Engineer: The target is PIR Superfamily Protein: MEALTHYAHETDEQVLHKKRTQEINIWISHLNYITNECDWLAKIASNIIKDRDLRDLLLEKSEINSSLLNELYSYRNTLDSFHECNDLDCDLYYIDLHDTICKKYIKHLENYRSVKDQVFFKILS
The starting minibinder is: PSWEALDLVKAAESVIEYEPLTPFQRRIAKDILEIAKEILANAQNDEDDEDAKLLLHLAIGMVLQ

Predicted complex (target, then binder):
Amino acid sequence: MEALTHYAHETDEQVLHKKRTQEINIWISHLNYITNECDWLAKIASNIIKDRDLRDLLLEKSEINSSLLNELYSYRNTLDSFHECNDLDCDLYYIDLHDTICKKYIKHLENYRSVKDQVFFKILS
Amino acid sequence: PSWEALDLVKAAESVIEYEPLTPFQRRIAKDILEIAKEILANAQNDEDDEDAKLLLHLAIGMVLQ
Repeated sequence: MEALTHYAHETDEQVLHKKRTQEINIWISHLNYITNECDWLAKIASNIIKDRDLRDLLLEKSEINSSLLNELYSYRNTLDSFHECNDLDCDLYYIDLHDTICKKYIKHLENYRSVKDQVFFKILS
Repeated sequence: PSWEALDLVKAAESVIEYEPLTPFQRRIAKDILEIAKEILANAQNDEDDEDAKLLLHLAIGMVLQ
């Protein structure tokens, strides 16, 4: 009876793949929202605040956001192509890849929030 | 003011009144809304109307902060 339960359970690799896929889709959704928000903030910086340096900083963040979004799509395509690993080197590759992209994503969000806070400060002063 | 800008004022007022914002988010949205209303009250051209609409979108988007 125990031998049949293996086919009824997800393997550890299948569970990890699901978690990576869910996480990457959340990041993609968030960066798509930031695409639109950053454009609005750049227009506010230009037209209302009239701060060219702040506008240029927001445009820089928009370019970084677009580049990272492309990296996330590429990573998702990689996950869709390789669902199972045959050895440890393959497993470590995906662990390192996910970690690297996660760190880039988190750092980008921190940098963007800092610039967004500058916009709020300047609107309200 | 355009009908679009006036509809956005109503939307921002609804967000400020009824959405589950933190006290900080609500205060920021209120302040931005007041700036947008002042722009609309003194509007002289289409650019003033567009500026107000940008601010109104920011205030409405506070639910996503």

Analyst: All structures and effects on binding here are computed, not measured.

Engineer: In the binder's third helix, L55 rests against target I44 and I48. Would L55→I be expected to raise or lower binding?

Analyst: Lower it, most likely, and by a lot. No reliable pose emerges, but isoleucine branches close to the backbone and may fit this helical site poorly. L55 stays.

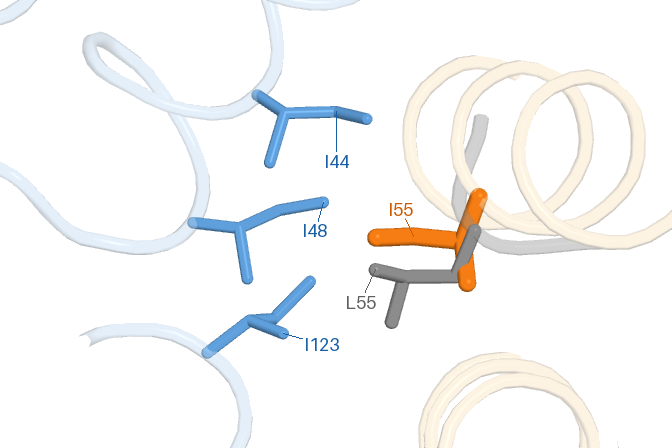
L55→I near target I44, I48 and I123, with the old side chain gray, the new one orange and target residues blue. Dashes in these pictures mark polar contacts in a single prediction; the discussion ignores those that don't recur across predictions.

Engineer: D31, in the binder's second helix, touches target L124. Does D31→F make the association less stable?

Analyst: Yes, it is predicted to be less stable, so D31 stays. The new contacts are uncertain, though a rigid ring may be awkward beside that leucine.

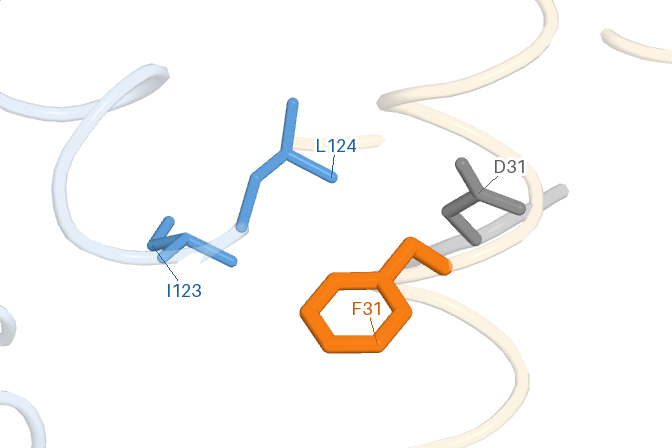
D31→F beside target I123 and L124.

Engineer: How does L55→K, at the binder's contact with target I44 and I48, compare with the best design so far?

Analyst: It probably underperforms badly and is dropped. Its placement is unresolved, but burying a charge against isoleucines would plausibly be costly.

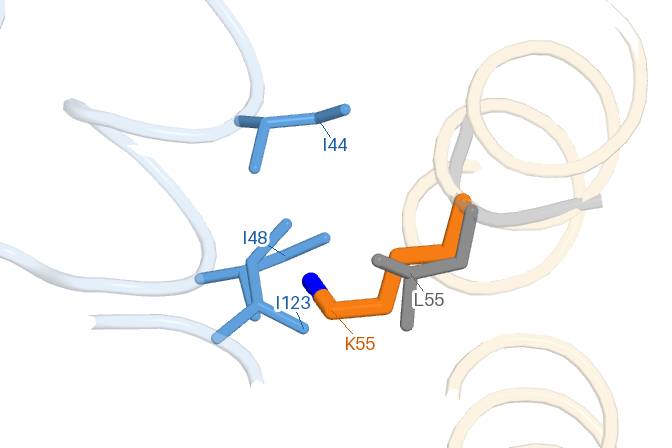
L55→K laid onto the earlier pose, with target I44, I48 and I123.

Engineer: Tell me if D31→L, next to target L124, compromises binding.

Analyst: Yes, predicted binding suffers, and the starting design stands. There is no dependable structure, but this and phenylalanine suggest that hydrophobicity alone doesn't suit the position.

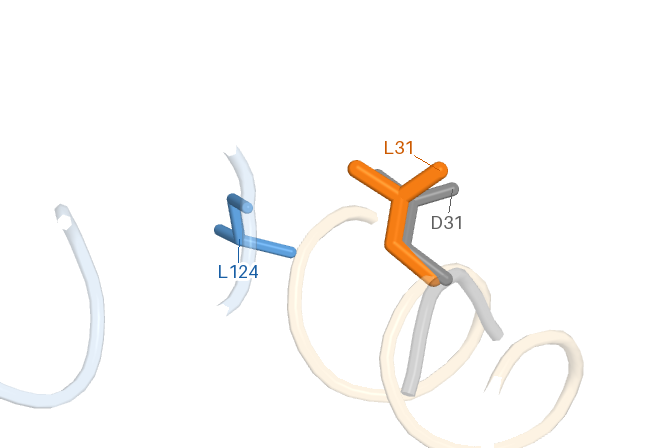
D31→L beside target L124.

Engineer: Binder H57, in the third helix, lies against target W40. Is binding stronger or weaker with H57→R?

Analyst: Much weaker, by prediction, so histidine stays. The geometry is unclear; a long, charged side chain may be a poor substitute for a compact ring against tryptophan.

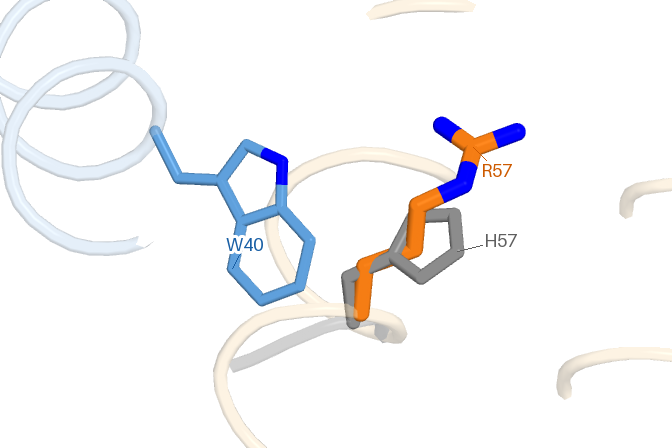
H57→R overlaid on the earlier pose, with target W40.

Engineer: On the same helix, L54 meets target K43 and I44. What's the verdict on L54→V?

Analyst: Unfavourable, with weaker computed binding, so it isn't kept. Without a trustworthy pose, I can only suggest that valine's branching suits this spot in the helix poorly.

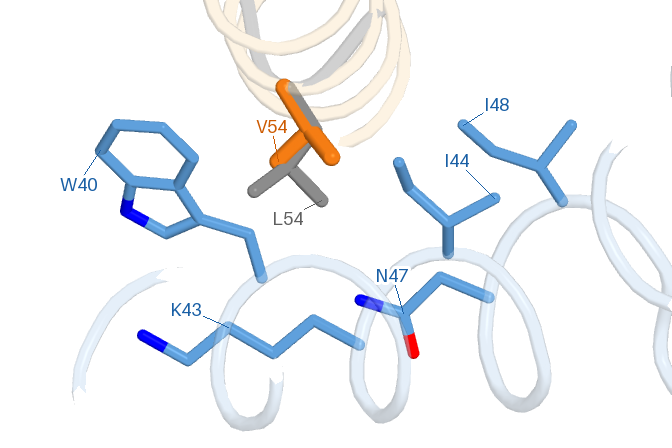
L54→V laid onto the earlier pose, with target W40, K43, I44, N47 and I48.

Engineer: Q65, in the binder's terminal loop, hydrogen-bonds to target K116 and touches F120. Should Q65→M raise or lower binding?

Analyst: It is expected to lower it, so Q65 remains. Methionine's placement is uncertain, but losing a polar group near lysine may be the cost.

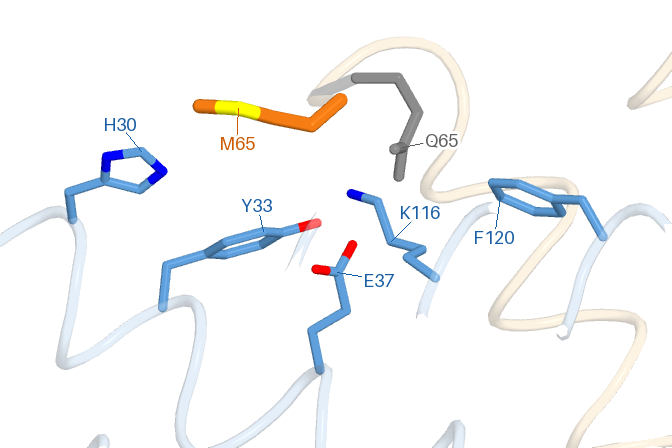
Q65→M among target H30, Y33, E37, K116 and F120.

Engineer: Does D31→R, at the contact with target L124, destabilize the complex?

Analyst: No, the modelled association becomes more stable, making this candidate the best design so far. R31 touches target I123 as well as L124. Binder R27 also reaches L124, and binder I32 shifts from target F120 to I123. Arginine's long stem probably supplies packing while its tip stays in water, a combination phenylalanine and leucine lack.

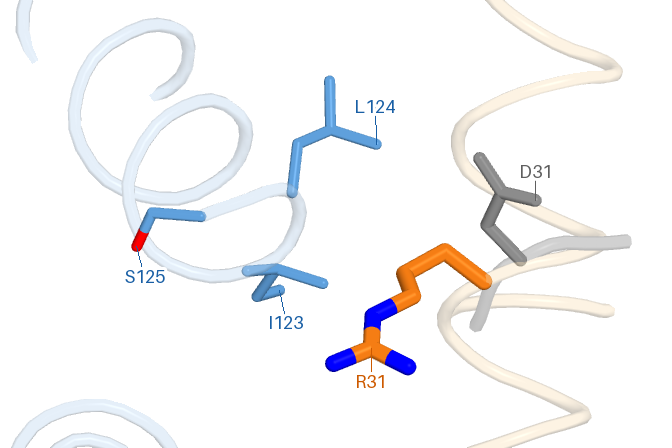
D31→R beside target I123, L124 and S125.

Engineer: With R31 in place, binder H57 only grazes target W40. Evaluate H57→I.

Analyst: It probably matches the best design so far, and isn't adopted. I57 settles against W40, binder R31 hydrogen-bonds to target I123's backbone, and binder L54's backbone bonds to W40. These additions bring no clear predicted gain.

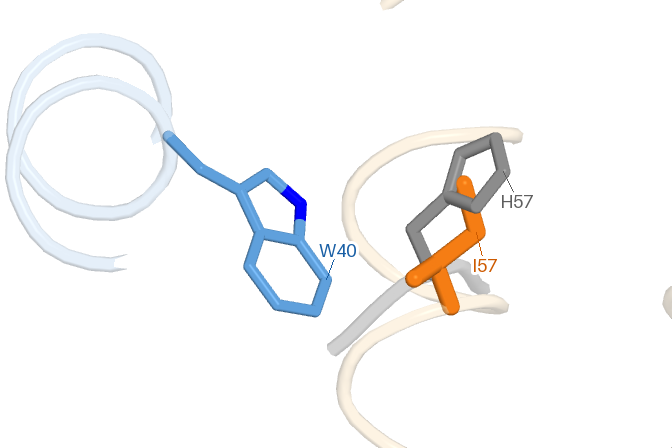
H57→I beside target W40.

Engineer: Binder L54 still leans on target K43 and I44. Does L54→A compromise binding?

Analyst: It doesn't; predicted binding strengthens greatly, and A54 is carried forward with R31. Alanine touches target W40 and I44. Binder D51 moves from target I48 to N47, and binder L58 from target F120 to W40. A small residue that favors helices may let the binder seat better than leucine or valine does.

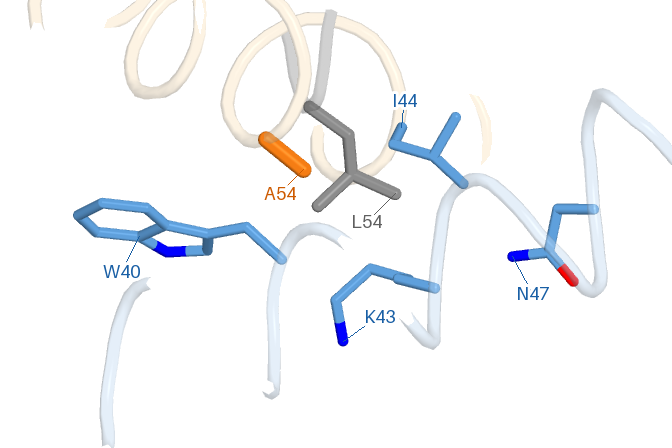
L54→A among target W40, K43, I44 and N47.

Engineer: In this design, binder H57 rests against target W40. Is binding stronger or weaker with H57→I now?

Analyst: Far weaker in the prediction, so H57 stays. Isoleucine still touches W40, but binder D51 loses target N47 and binder L58 loses W40. The same mutation is neutral alongside L54, which suggests that the fit with A54 depends more on histidine.

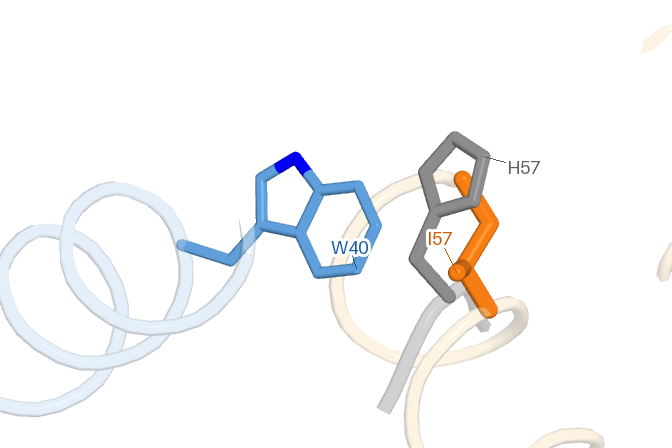
H57→I beside target W40.

Engineer: What's the verdict on L55→M, where leucine contacts target I44 and I48?

Analyst: Unfavourable, with much weaker expected binding and no settled pose. L55 stays. With isoleucine also faring poorly, this site seems to need leucine's shape as well as its hydrophobicity.

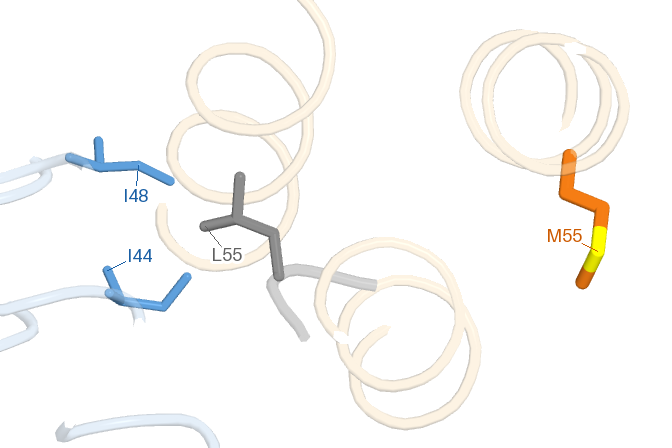
L55→M overlaid on the earlier pose, with target I44 and I48.

Engineer: G61, in the binder's third helix, just brushes target Y33. Would G61→A raise or lower binding?

Analyst: Lower it sharply, the prediction says, so glycine remains. A61 touches target Y33 and W40, binder R31 bonds to target I123's backbone, and binder D51 reaches target I48. However, binder A54 loses target W40 and I44, and binder L58 loses W40. The added methyl may wedge the helix away from the target.

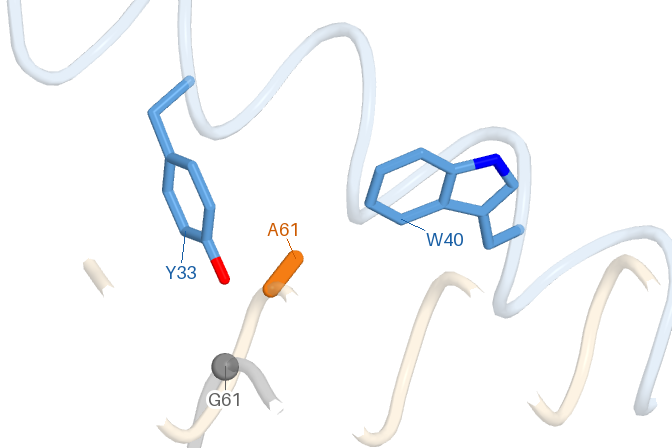
G61→A beside target Y33 and W40.

Engineer: Binder Q65 now hydrogen-bonds to target E37 and K116. Does Q65→K make the association less stable?

Analyst: No, computed stability is about the same, and Q65 is retained. Lysine only skims target H30 and K116, so those bonds appear dispensable here. Given methionine's earlier result, polarity may matter more.

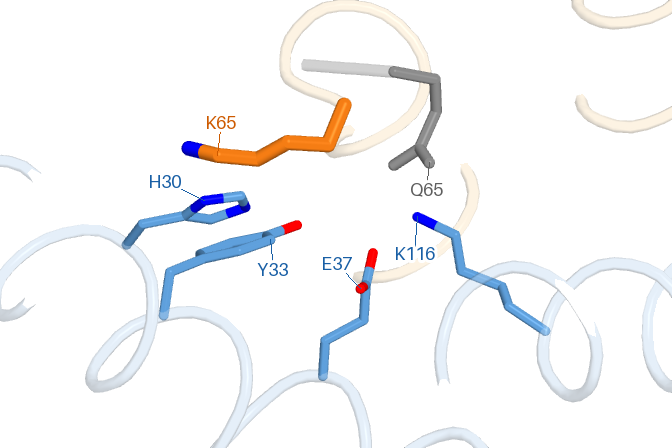
Q65→K among target H30, Y33, E37 and K116.

Engineer: Binder A54 sits against target W40 and I44. How does A54→E compare with the best design so far?

Analyst: It probably falls far short, so A54 stays. Glutamate touches target W40 and K43 and forms a salt bridge with K43, but binder I39 loses target I48 and binder D51 loses target N47. The charge pair apparently cannot repay the added bulk.

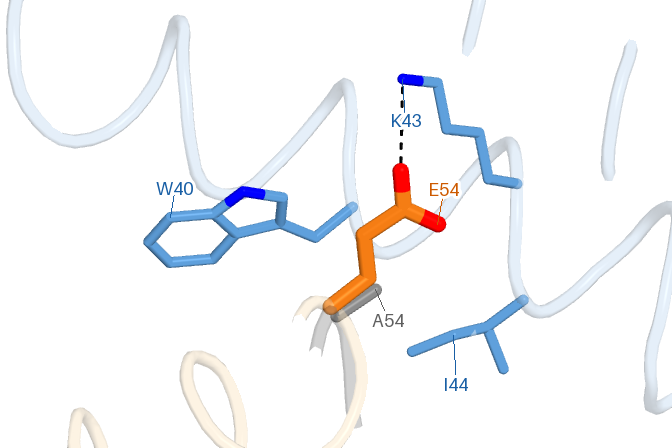
A54→E near target W40, K43 and I44.

Engineer: Tell me if H57→Y, changing the ring against target W40, compromises binding.

Analyst: Yes, modelled binding weakens, and histidine is kept. Tyrosine still meets W40, while binder R31 bonds to target I123's backbone. Binder L58 trades W40 for target F120, and binder A54 loses target I44. The larger ring may displace its neighbors.

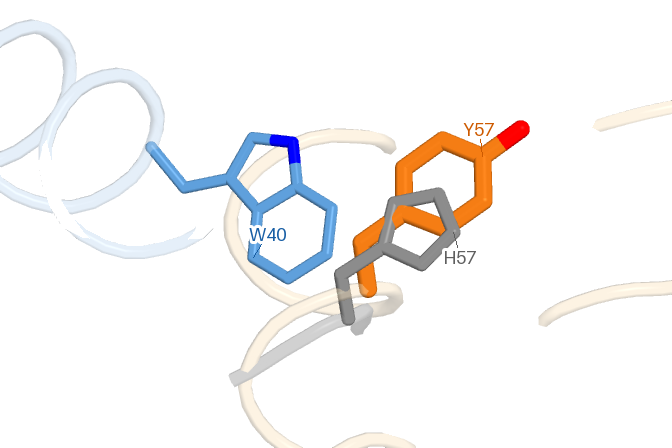
H57→Y beside target W40.

Engineer: L58, in the binder's third helix, contacts target W40 and L41. Stronger or weaker with L58→V?

Analyst: Stronger, by prediction, so V58 joins R31 and A54. Valine nestles against target L41, I44 and F120. Binder A54 exchanges target I44 for K43, and binder I39 loses target I48. The shorter side chain may fit better between these target helices.

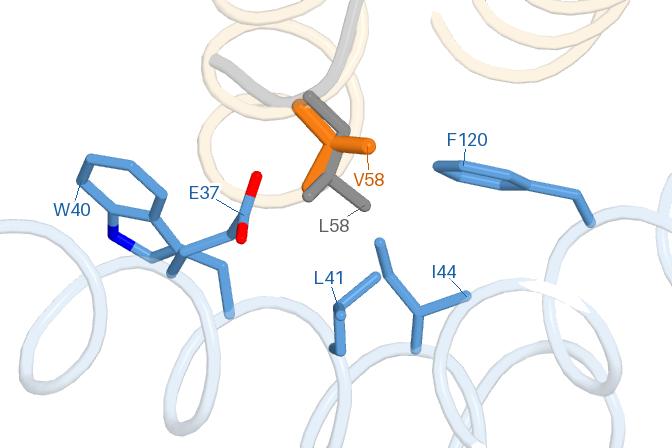
L58→V among target E37, W40, L41, I44 and F120.

Engineer: R27, in the binder's second helix, lies against target L124. What's the verdict on R27→L?

Analyst: Neutral. Predicted binding is essentially unchanged, so R27 stays. Leucine also touches L124, suggesting that either side chain offers enough nonpolar surface.

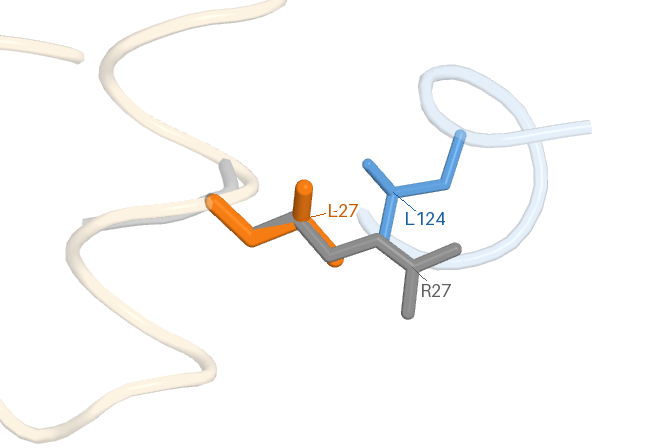
R27→L beside target L124.

Engineer: Which candidate is best overall?

Analyst: The one carrying D31→R, L54→A and L58→V, predicted to bind far better than the start, with a confidently modelled interface: PSWEALDLVKAAESVIEYEPLTPFQRRIAKRILEIAKEILANAQNDEDDEDAKALLHVAIGMVLQ

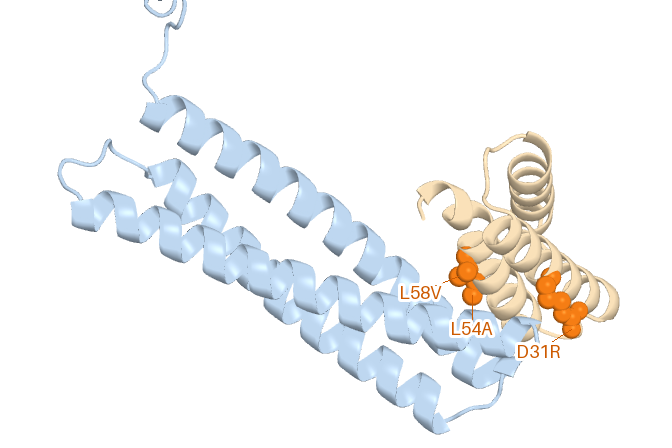
The final complex, with the target pale blue, the binder pale orange and side chains that differ from the start as orange spheres.

Engineer: What does this target want from a binder?

Analyst: The predictions favor closely fitted packing on a largely hydrophobic, helical surface. On the binder's third helix, that means leucine at 55 against target I44 and I48, histidine at 57 against W40, and valine at 58 against L41, I44 and F120. Binder positions 54 and 61 do best small, as alanine and glycine.

On the second helix, they favor arginine at 31 across target I123 and L124, while 27 accepts arginine or leucine. The binder's last residue seems best kept polar. Binder F24, I28, I32 and M62 cover the target patch of F120, F121, I123 and L124, binder L64 meets target Y33, and binder D51 hydrogen-bonds to target N47, though no candidate tests these positions.

The predictions argue against extra bulk at binder 54 or 61, replacing L55, replacing H57 once A54 is present, and purely hydrophobic residues at 31 or 65. Even a new salt bridge can come with weaker predicted binding when packing elsewhere is lost.